User: The target is a phosphohydrolase, with this sequence: MSRKNAILTYTNTLFYPLDPRAEEIHIEDIAHALSQMCRANGHFKKFHSVAQHCINCTLEARARHLSERVQLACLLHDASEAYISDITRPVKCYLKEYCRIEHKLQQAIYAKFCLGDMNEAELKEVEAVDNALLYYEFERLHHQGIHKQPPRVFSSPDTSERNMTAVERQFLQLTEQLLEHIASKNR

The starting minibinder is: SLPFTAEELYEMLDNMRQMHYNFAQMLRGAIARGDEEGEIEGLRAHLAFMEDGIASFEEYIKDYLAQ

Predicted complex (target, then binder):
């Protein structure tokens, strides 16, 4: 068998990070895992999940009047971490194989959720939103913040301690709503 | 009521410890292969960063459960 190194997911799916397949990617696994994942490797002064960060990015993209495609891309931009965990950017630059695996998996996730044809301009919009939320969240959740001129934020991001199940539910609801809107526009 | 149970908080901590263990195994492999010294030092620095983060989260759990 050429497929090795499986992960058993929340939905009891055997997922293979080195050979990602659309039928093995489930939004329920992503929402569940991300709602339990601690941002900043525990360096924030309180728990803030990856799922909450993604929700905050989606709502910021909406406040900026960005497309529903970009809103969904913001929601899913860290979805690969549900399968291969988060590694901080300074370390990633030394882990070229990890970055290749992450990229392949993230592309498979985007393709499954109608985002396989994201262009460079759309991806830059996602990055801008993510960076703005990074500074916003660090300023409020880290003991000292980042001490830089932060990008403007147009929404009111939630940095409170939220019930994990409520965050998971909101993530799922936003995914469903955005997919329905994207599908209805393509009809 | 509080948004997290003790069980949920310790599950979050266990996830952080599992990630640390996996990264420690990555460092051991890098040393065994004789990877570049700069890469090994970067991995050591990240492990220390994770250890500090775990210690901080343990304190957060302690304070959270005491309120």

Expert: All structures and binding effects discussed here are computed, not measured.

User: What does P3V do to the binder?

Expert: P3, in the opening loop, touches target E161 and R162, and its backbone hydrogen-bonds to N163. With valine, the modelled interaction gets much weaker. No reliable pose emerges, so contacts cannot explain why, though this sequence may depend on proline's rigidity.

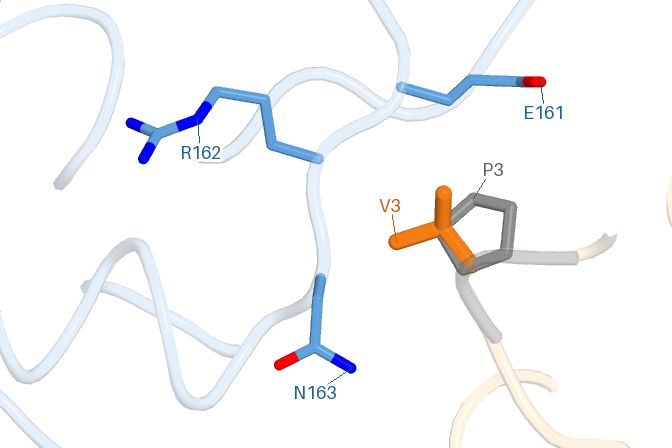
P3V overlaid on the parent pose near target E161, R162 and N163, with the old side chain gray, the new one orange and target residues blue. Only one of the repeated predictions is pictured each time, with dashes for its possible hydrogen bonds; the text counts only contacts that most of the models share.

User: What about E11R?

Expert: E11, in helix 1, only grazes target Q36. The mutation makes the modelled interaction much stronger. Arginine hydrogen-bonds to Q36, probably helped by its reach and multiple donor groups. This mutant becomes the parent sequence.

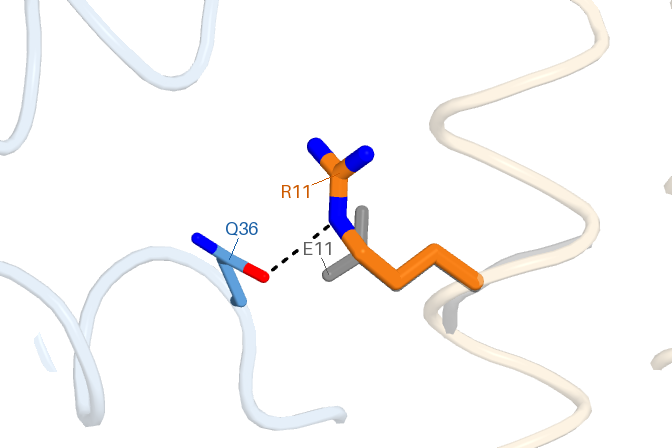
E11R beside target Q36.

User: And F49Y?

Expert: F49, in helix 2, rests against target N41, H43 and T88, with a backbone hydrogen bond to H43. Predicted binding is essentially unchanged. Tyrosine keeps the N41 and H43 contacts but not T88, and its hydroxyl apparently finds no partner. The parent sequence stays.

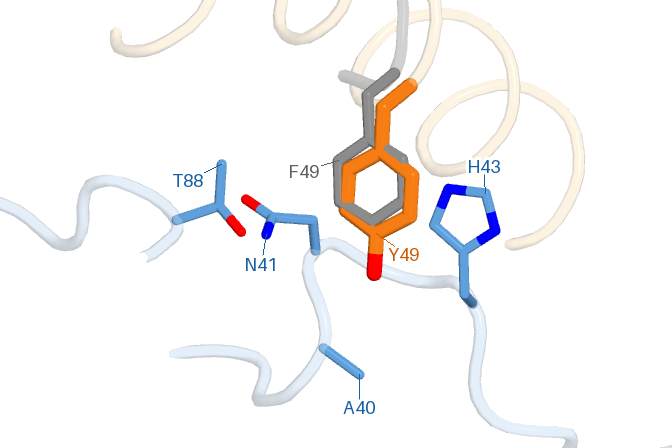
F49Y among target A40, N41, H43 and T88.

User: How does E39V/H46L/Y64T fare?

Expert: E39 brushes target Y94, H46 meets target I87 and V91, and Y64 lies against target E161. The modelled interaction weakens sharply, leaving no dependable pose. Reshaping several helix 2 contacts may remove too much support, but no single mutation can be blamed.

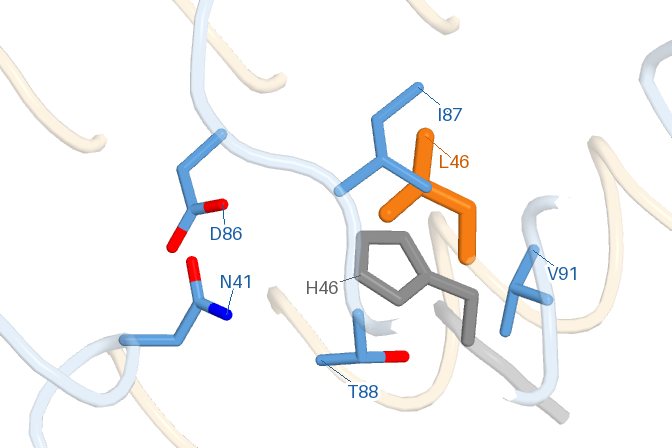
H46L near target N41, D86, I87, T88 and V91.

User: What happens with M19A/F49Y?

Expert: M19, in helix 1, touches target S85, while F49 sits against target N41, H43 and T88. The modelled interaction gets stronger, and both mutations are kept. A19 hardly reaches S85, whereas Y49 retains phenylalanine's contacts and hydrogen-bonds to the target A40 backbone. Binder M12 and F23 gain contacts with target Q36 and S85, respectively, and binder H46 bonds to the target D86 backbone. Since F49Y alone is neutral, the smaller alanine may let its neighbours settle closer.

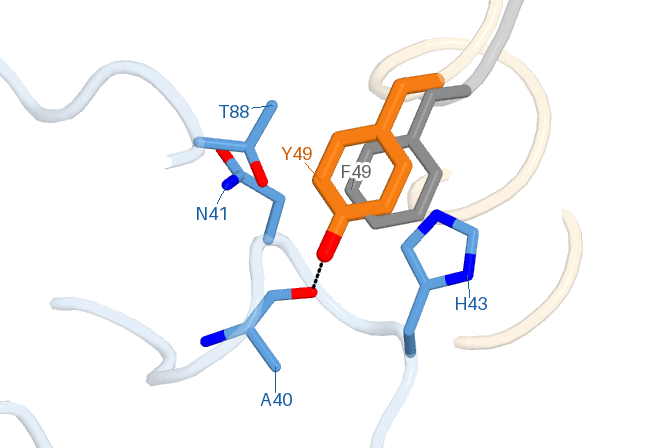
F49Y with target A40, N41, H43 and T88.

User: What does H46F change?

Expert: Besides that D86 bond, H46 contacts target I87, T88 and V91. The modelled interaction stays about as strong, and the parent sequence keeps histidine. F46 merely skims target N41, and the binder's F23 and Y49 lose target S85 and T88, respectively. New contacts may compensate: binder N22 hydrogen-bonds to the target I87 backbone, and binder M26 reaches target K92.

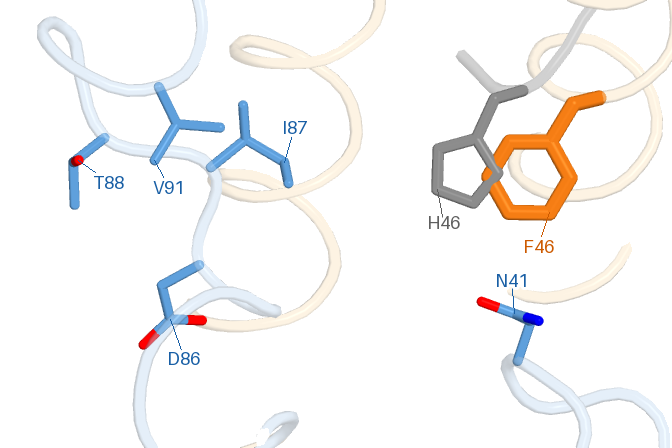
H46F near target N41, D86, I87, T88 and V91.

User: And M12H/H46W/Y64N?

Expert: M12, in helix 1, nestles against target Q36, F47 and M164. H46 engages target D86, I87, T88 and V91, and Y64 touches target E161. A much weaker modelled interaction results, with no trustworthy placement of the binder. Polar histidine in a greasy patch or bulky tryptophan could be responsible, but the three effects cannot be separated.

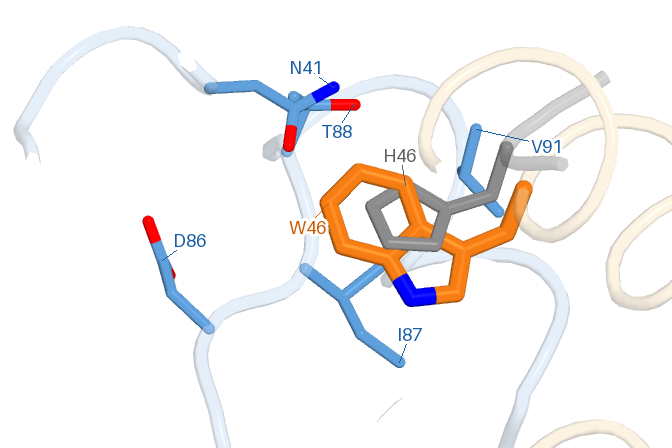
H46W beside target N41, D86, I87, T88 and V91.

User: What about F4Y/A30M/S56L?

Expert: Loop residue F4 contacts target F47, E161, R162 and M164. A30, in helix 1, has no lasting partner, and S56, in helix 2, hydrogen-bonds to the target G42 backbone. Together the mutations strengthen the modelled interaction, giving a new parent sequence.

Y4 keeps the ring contacts and adds a hydrogen bond to the target R162 backbone, M30 reaches target L95, and L56 trades serine's bond for packing against target H43. Other contacts shift in both directions. Added nonpolar contact and the new bond plausibly help, though individual credit is unclear.

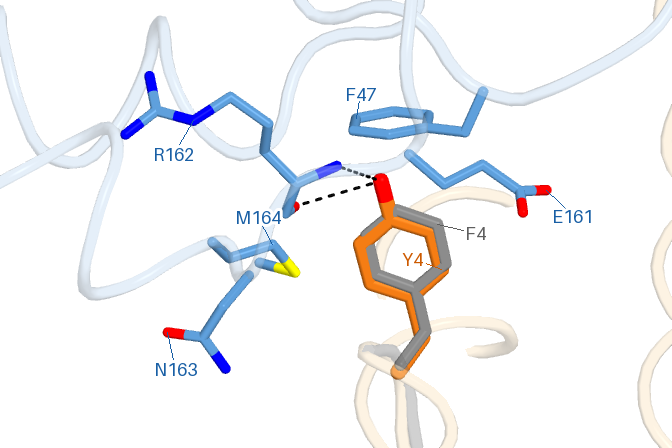
F4Y among target F47, E161, R162, N163 and M164.

User: How does E8W do?

Expert: E8, in helix 1, leans on target M164. Here the modelled interaction gets weaker. Tryptophan touches target F47 and M164, and some contacts appear elsewhere, but binder Y4 and M12 both lose M164. The large ring seems to displace useful packing.

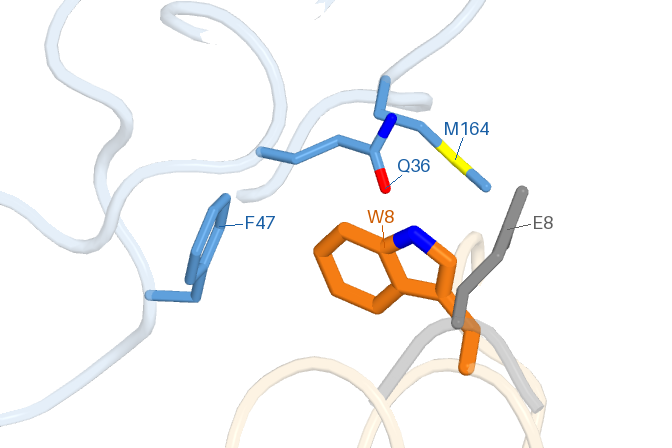
E8W near target Q36, F47 and M164.

User: And M12V?

Expert: M12 currently touches target F47 and M164. Valine gives a stronger modelled interaction and joins the parent sequence. It keeps both partners and adds target Q36, while binder L43, Y49 and Y64 pick up target L95, T88 and E161, respectively. A compact hydrophobic residue probably lets the whole binder seat better.

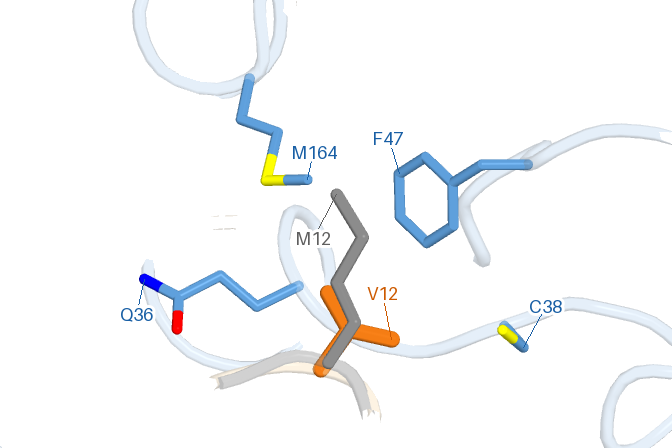
M12V beside target Q36, C38, F47 and M164.

User: What is the effect of G53A/Y60F?

Expert: Both sit in helix 2. The G53 backbone hydrogen-bonds to target H43, while Y60 lies against target K46 and F47 and hydrogen-bonds to E161. The modelled interaction weakens. A53 touches target G42 and H43, and F60 keeps the ring packing, but both hydrogen bonds vanish, as does the one from binder R11 to target Q36. The added methyl, the missing hydroxyl or both could be the cause.

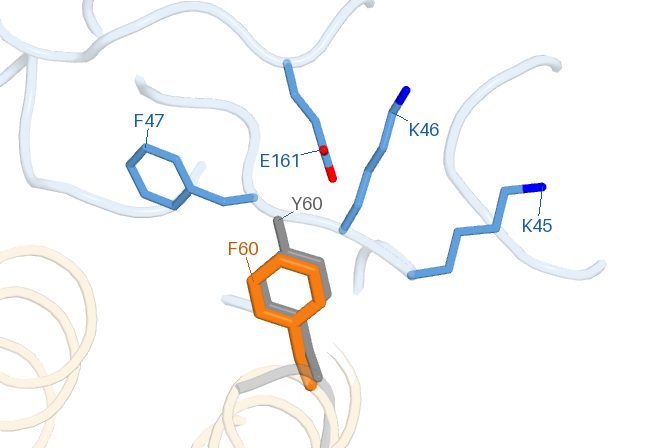
Y60F near target K45, K46, F47 and E161.

User: What about Y4W/E8M/V12N?

Expert: All three original residues touch target M164. Y4 also engages target F47, E161 and R162, and V12 meets target Q36 and F47. Predicted binding becomes far weaker, and the pose is uncertain. Crowding this hydrophobic patch while adding a polar asparagine is one possible explanation.

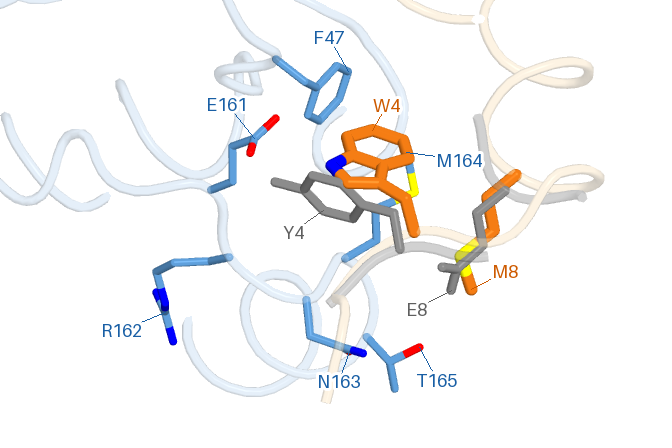
Y4W and E8M with target F47, E161, R162, N163, M164 and T165.

User: And Y4D/R11Q/E39I?

Expert: Y4 covers that same patch and bonds to the target R162 backbone, R11 bonds to target Q36, and E39 rests on target Y94. The modelled interaction gets much weaker, with no convincing pose. Losing the aromatic ring and the arginine probably matters, although neither is isolated here.

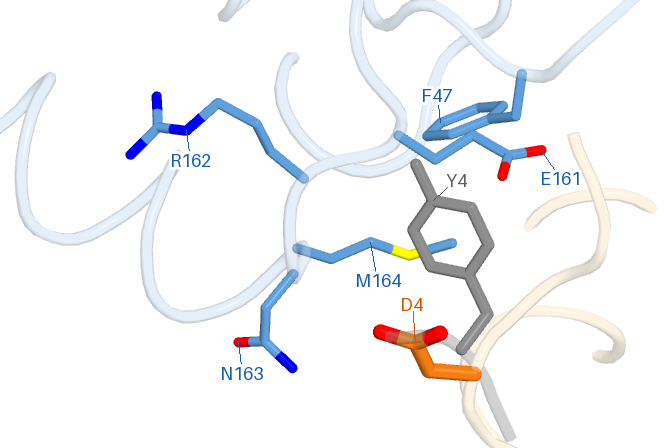
Y4D overlaid on the parent pose near target F47, E161, R162, N163 and M164.

User: What does P3V do in the current parent sequence?

Expert: P3 now touches target E161 and has its backbone bond to N163. This time the modelled interaction holds roughly steady, and the mutation is not kept. Valine contacts target R162 and N163, while binder R11 loses its bond to target Q36. The improved interface may depend less on a rigid loop than the starting one does.

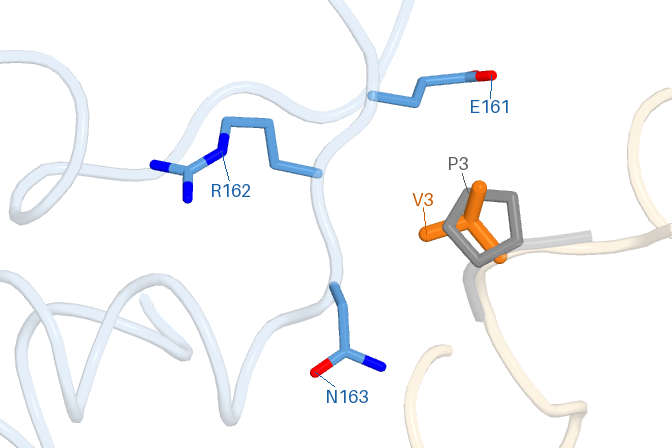
P3V beside target E161, R162 and N163.

User: How does E39W/G53Y fare?

Expert: E39 contacts target Y94, and G53 makes its backbone bond to target H43. This pair greatly weakens the modelled interaction. W39 touches target K96 instead, and Y53 meets target N41. Binder L43 loses target L95, and binder H46 and Y49 lose their bonds to target T88 and H43, respectively. The added bulk likely pushes helix 2 out of place.

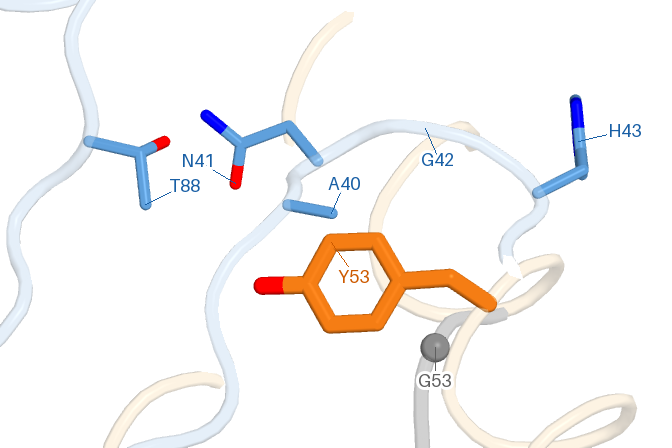
G53Y among target A40, N41, G42, H43 and T88.

User: What about E8W/E39I?

Expert: E8 sits against target M164, and E39 against target Y94. The modelled interaction comes out weaker. Both contacts survive and W8 adds target Q36, but binder L43 leaves target L95 and binder H46 loses its bond to the target T88 backbone. Tryptophan is the likelier cause, since it also hurts alone.

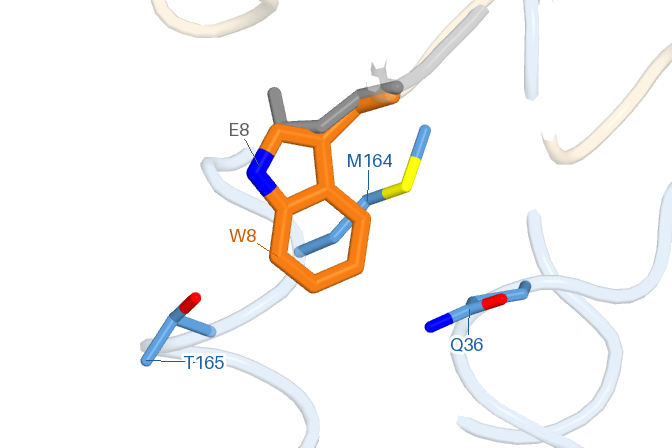
E8W near target Q36, M164 and T165.

User: And E8D/Y60F?

Expert: E8 touches target M164, while Y60 contacts target K46 and F47 and bonds to E161. There is no appreciable change in predicted binding, so the parent sequence stands. D8 and F60 preserve the packing at their positions, without the E161 bond. Unless aspartate compensates, that bond looks dispensable, which points toward G53A as the problem in G53A/Y60F.

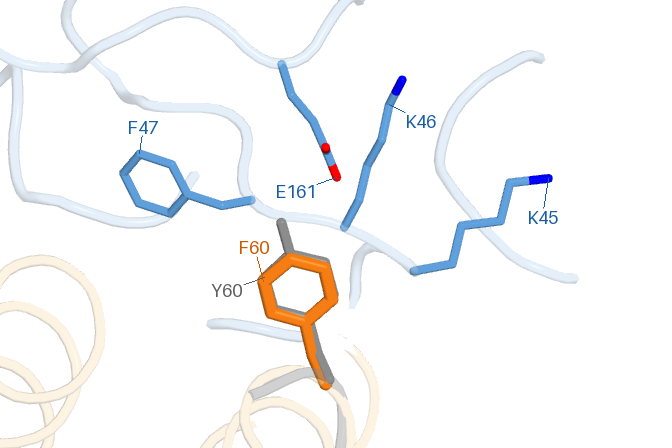
Y60F with target K45, K46, F47 and E161.

User: Which mutant is best overall?

Expert: F4Y/E11R/M12V/M19A/A30M/F49Y/S56L, whose modelled interaction is much stronger than the starting design's and whose interface is predicted with confidence.

Its sequence is: SLPYTAEELYRVLDNMRQAHYNFAQMLRGMIARGDEEGEIEGLRAHLAYMEDGIALFEEYIKDYLAQ

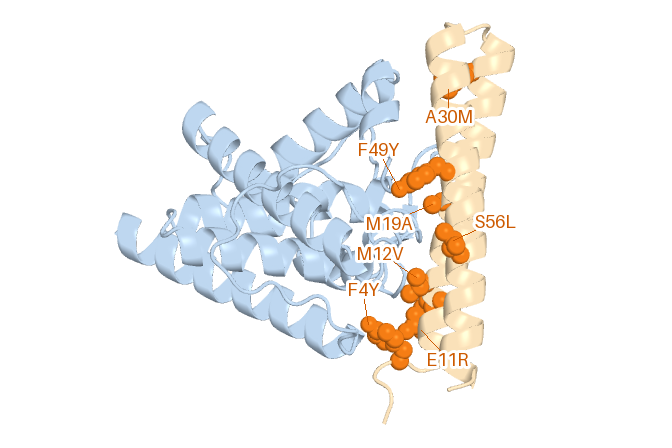
The final complex, with the target pale blue, the binder pale orange and side chains that differ from the start as orange spheres.

User: What does this target want from a binder?

Expert: Around target F47 and M164, the predictions favor an aromatic residue at binder position 4, a compact hydrophobic one at 12 and a modest side chain such as glutamate at 8. Nearby, they favor arginine at 11, within hydrogen-bonding reach of target Q36. R11 and V12 have the clearest support, each from a single mutation.

Along the target's C38 to F47 stretch, the preferred binder keeps tiny G53 amid Y49, L56, F57 and an aromatic residue at 60. Binder F23 and H46 cover the region around target I87, with phenylalanine tolerated at 46. Alanine at 19 is favored alongside Y49, whereas Y4, M30 and L56 are supported only as a group.

The predictions argue against tryptophan at 8 and, less certainly because those mutations come in combinations, against enlarging 53, making 12 polar or removing the ring at 4. Proline is the safer choice at 3, where tolerance for valine depends on the rest of the binder.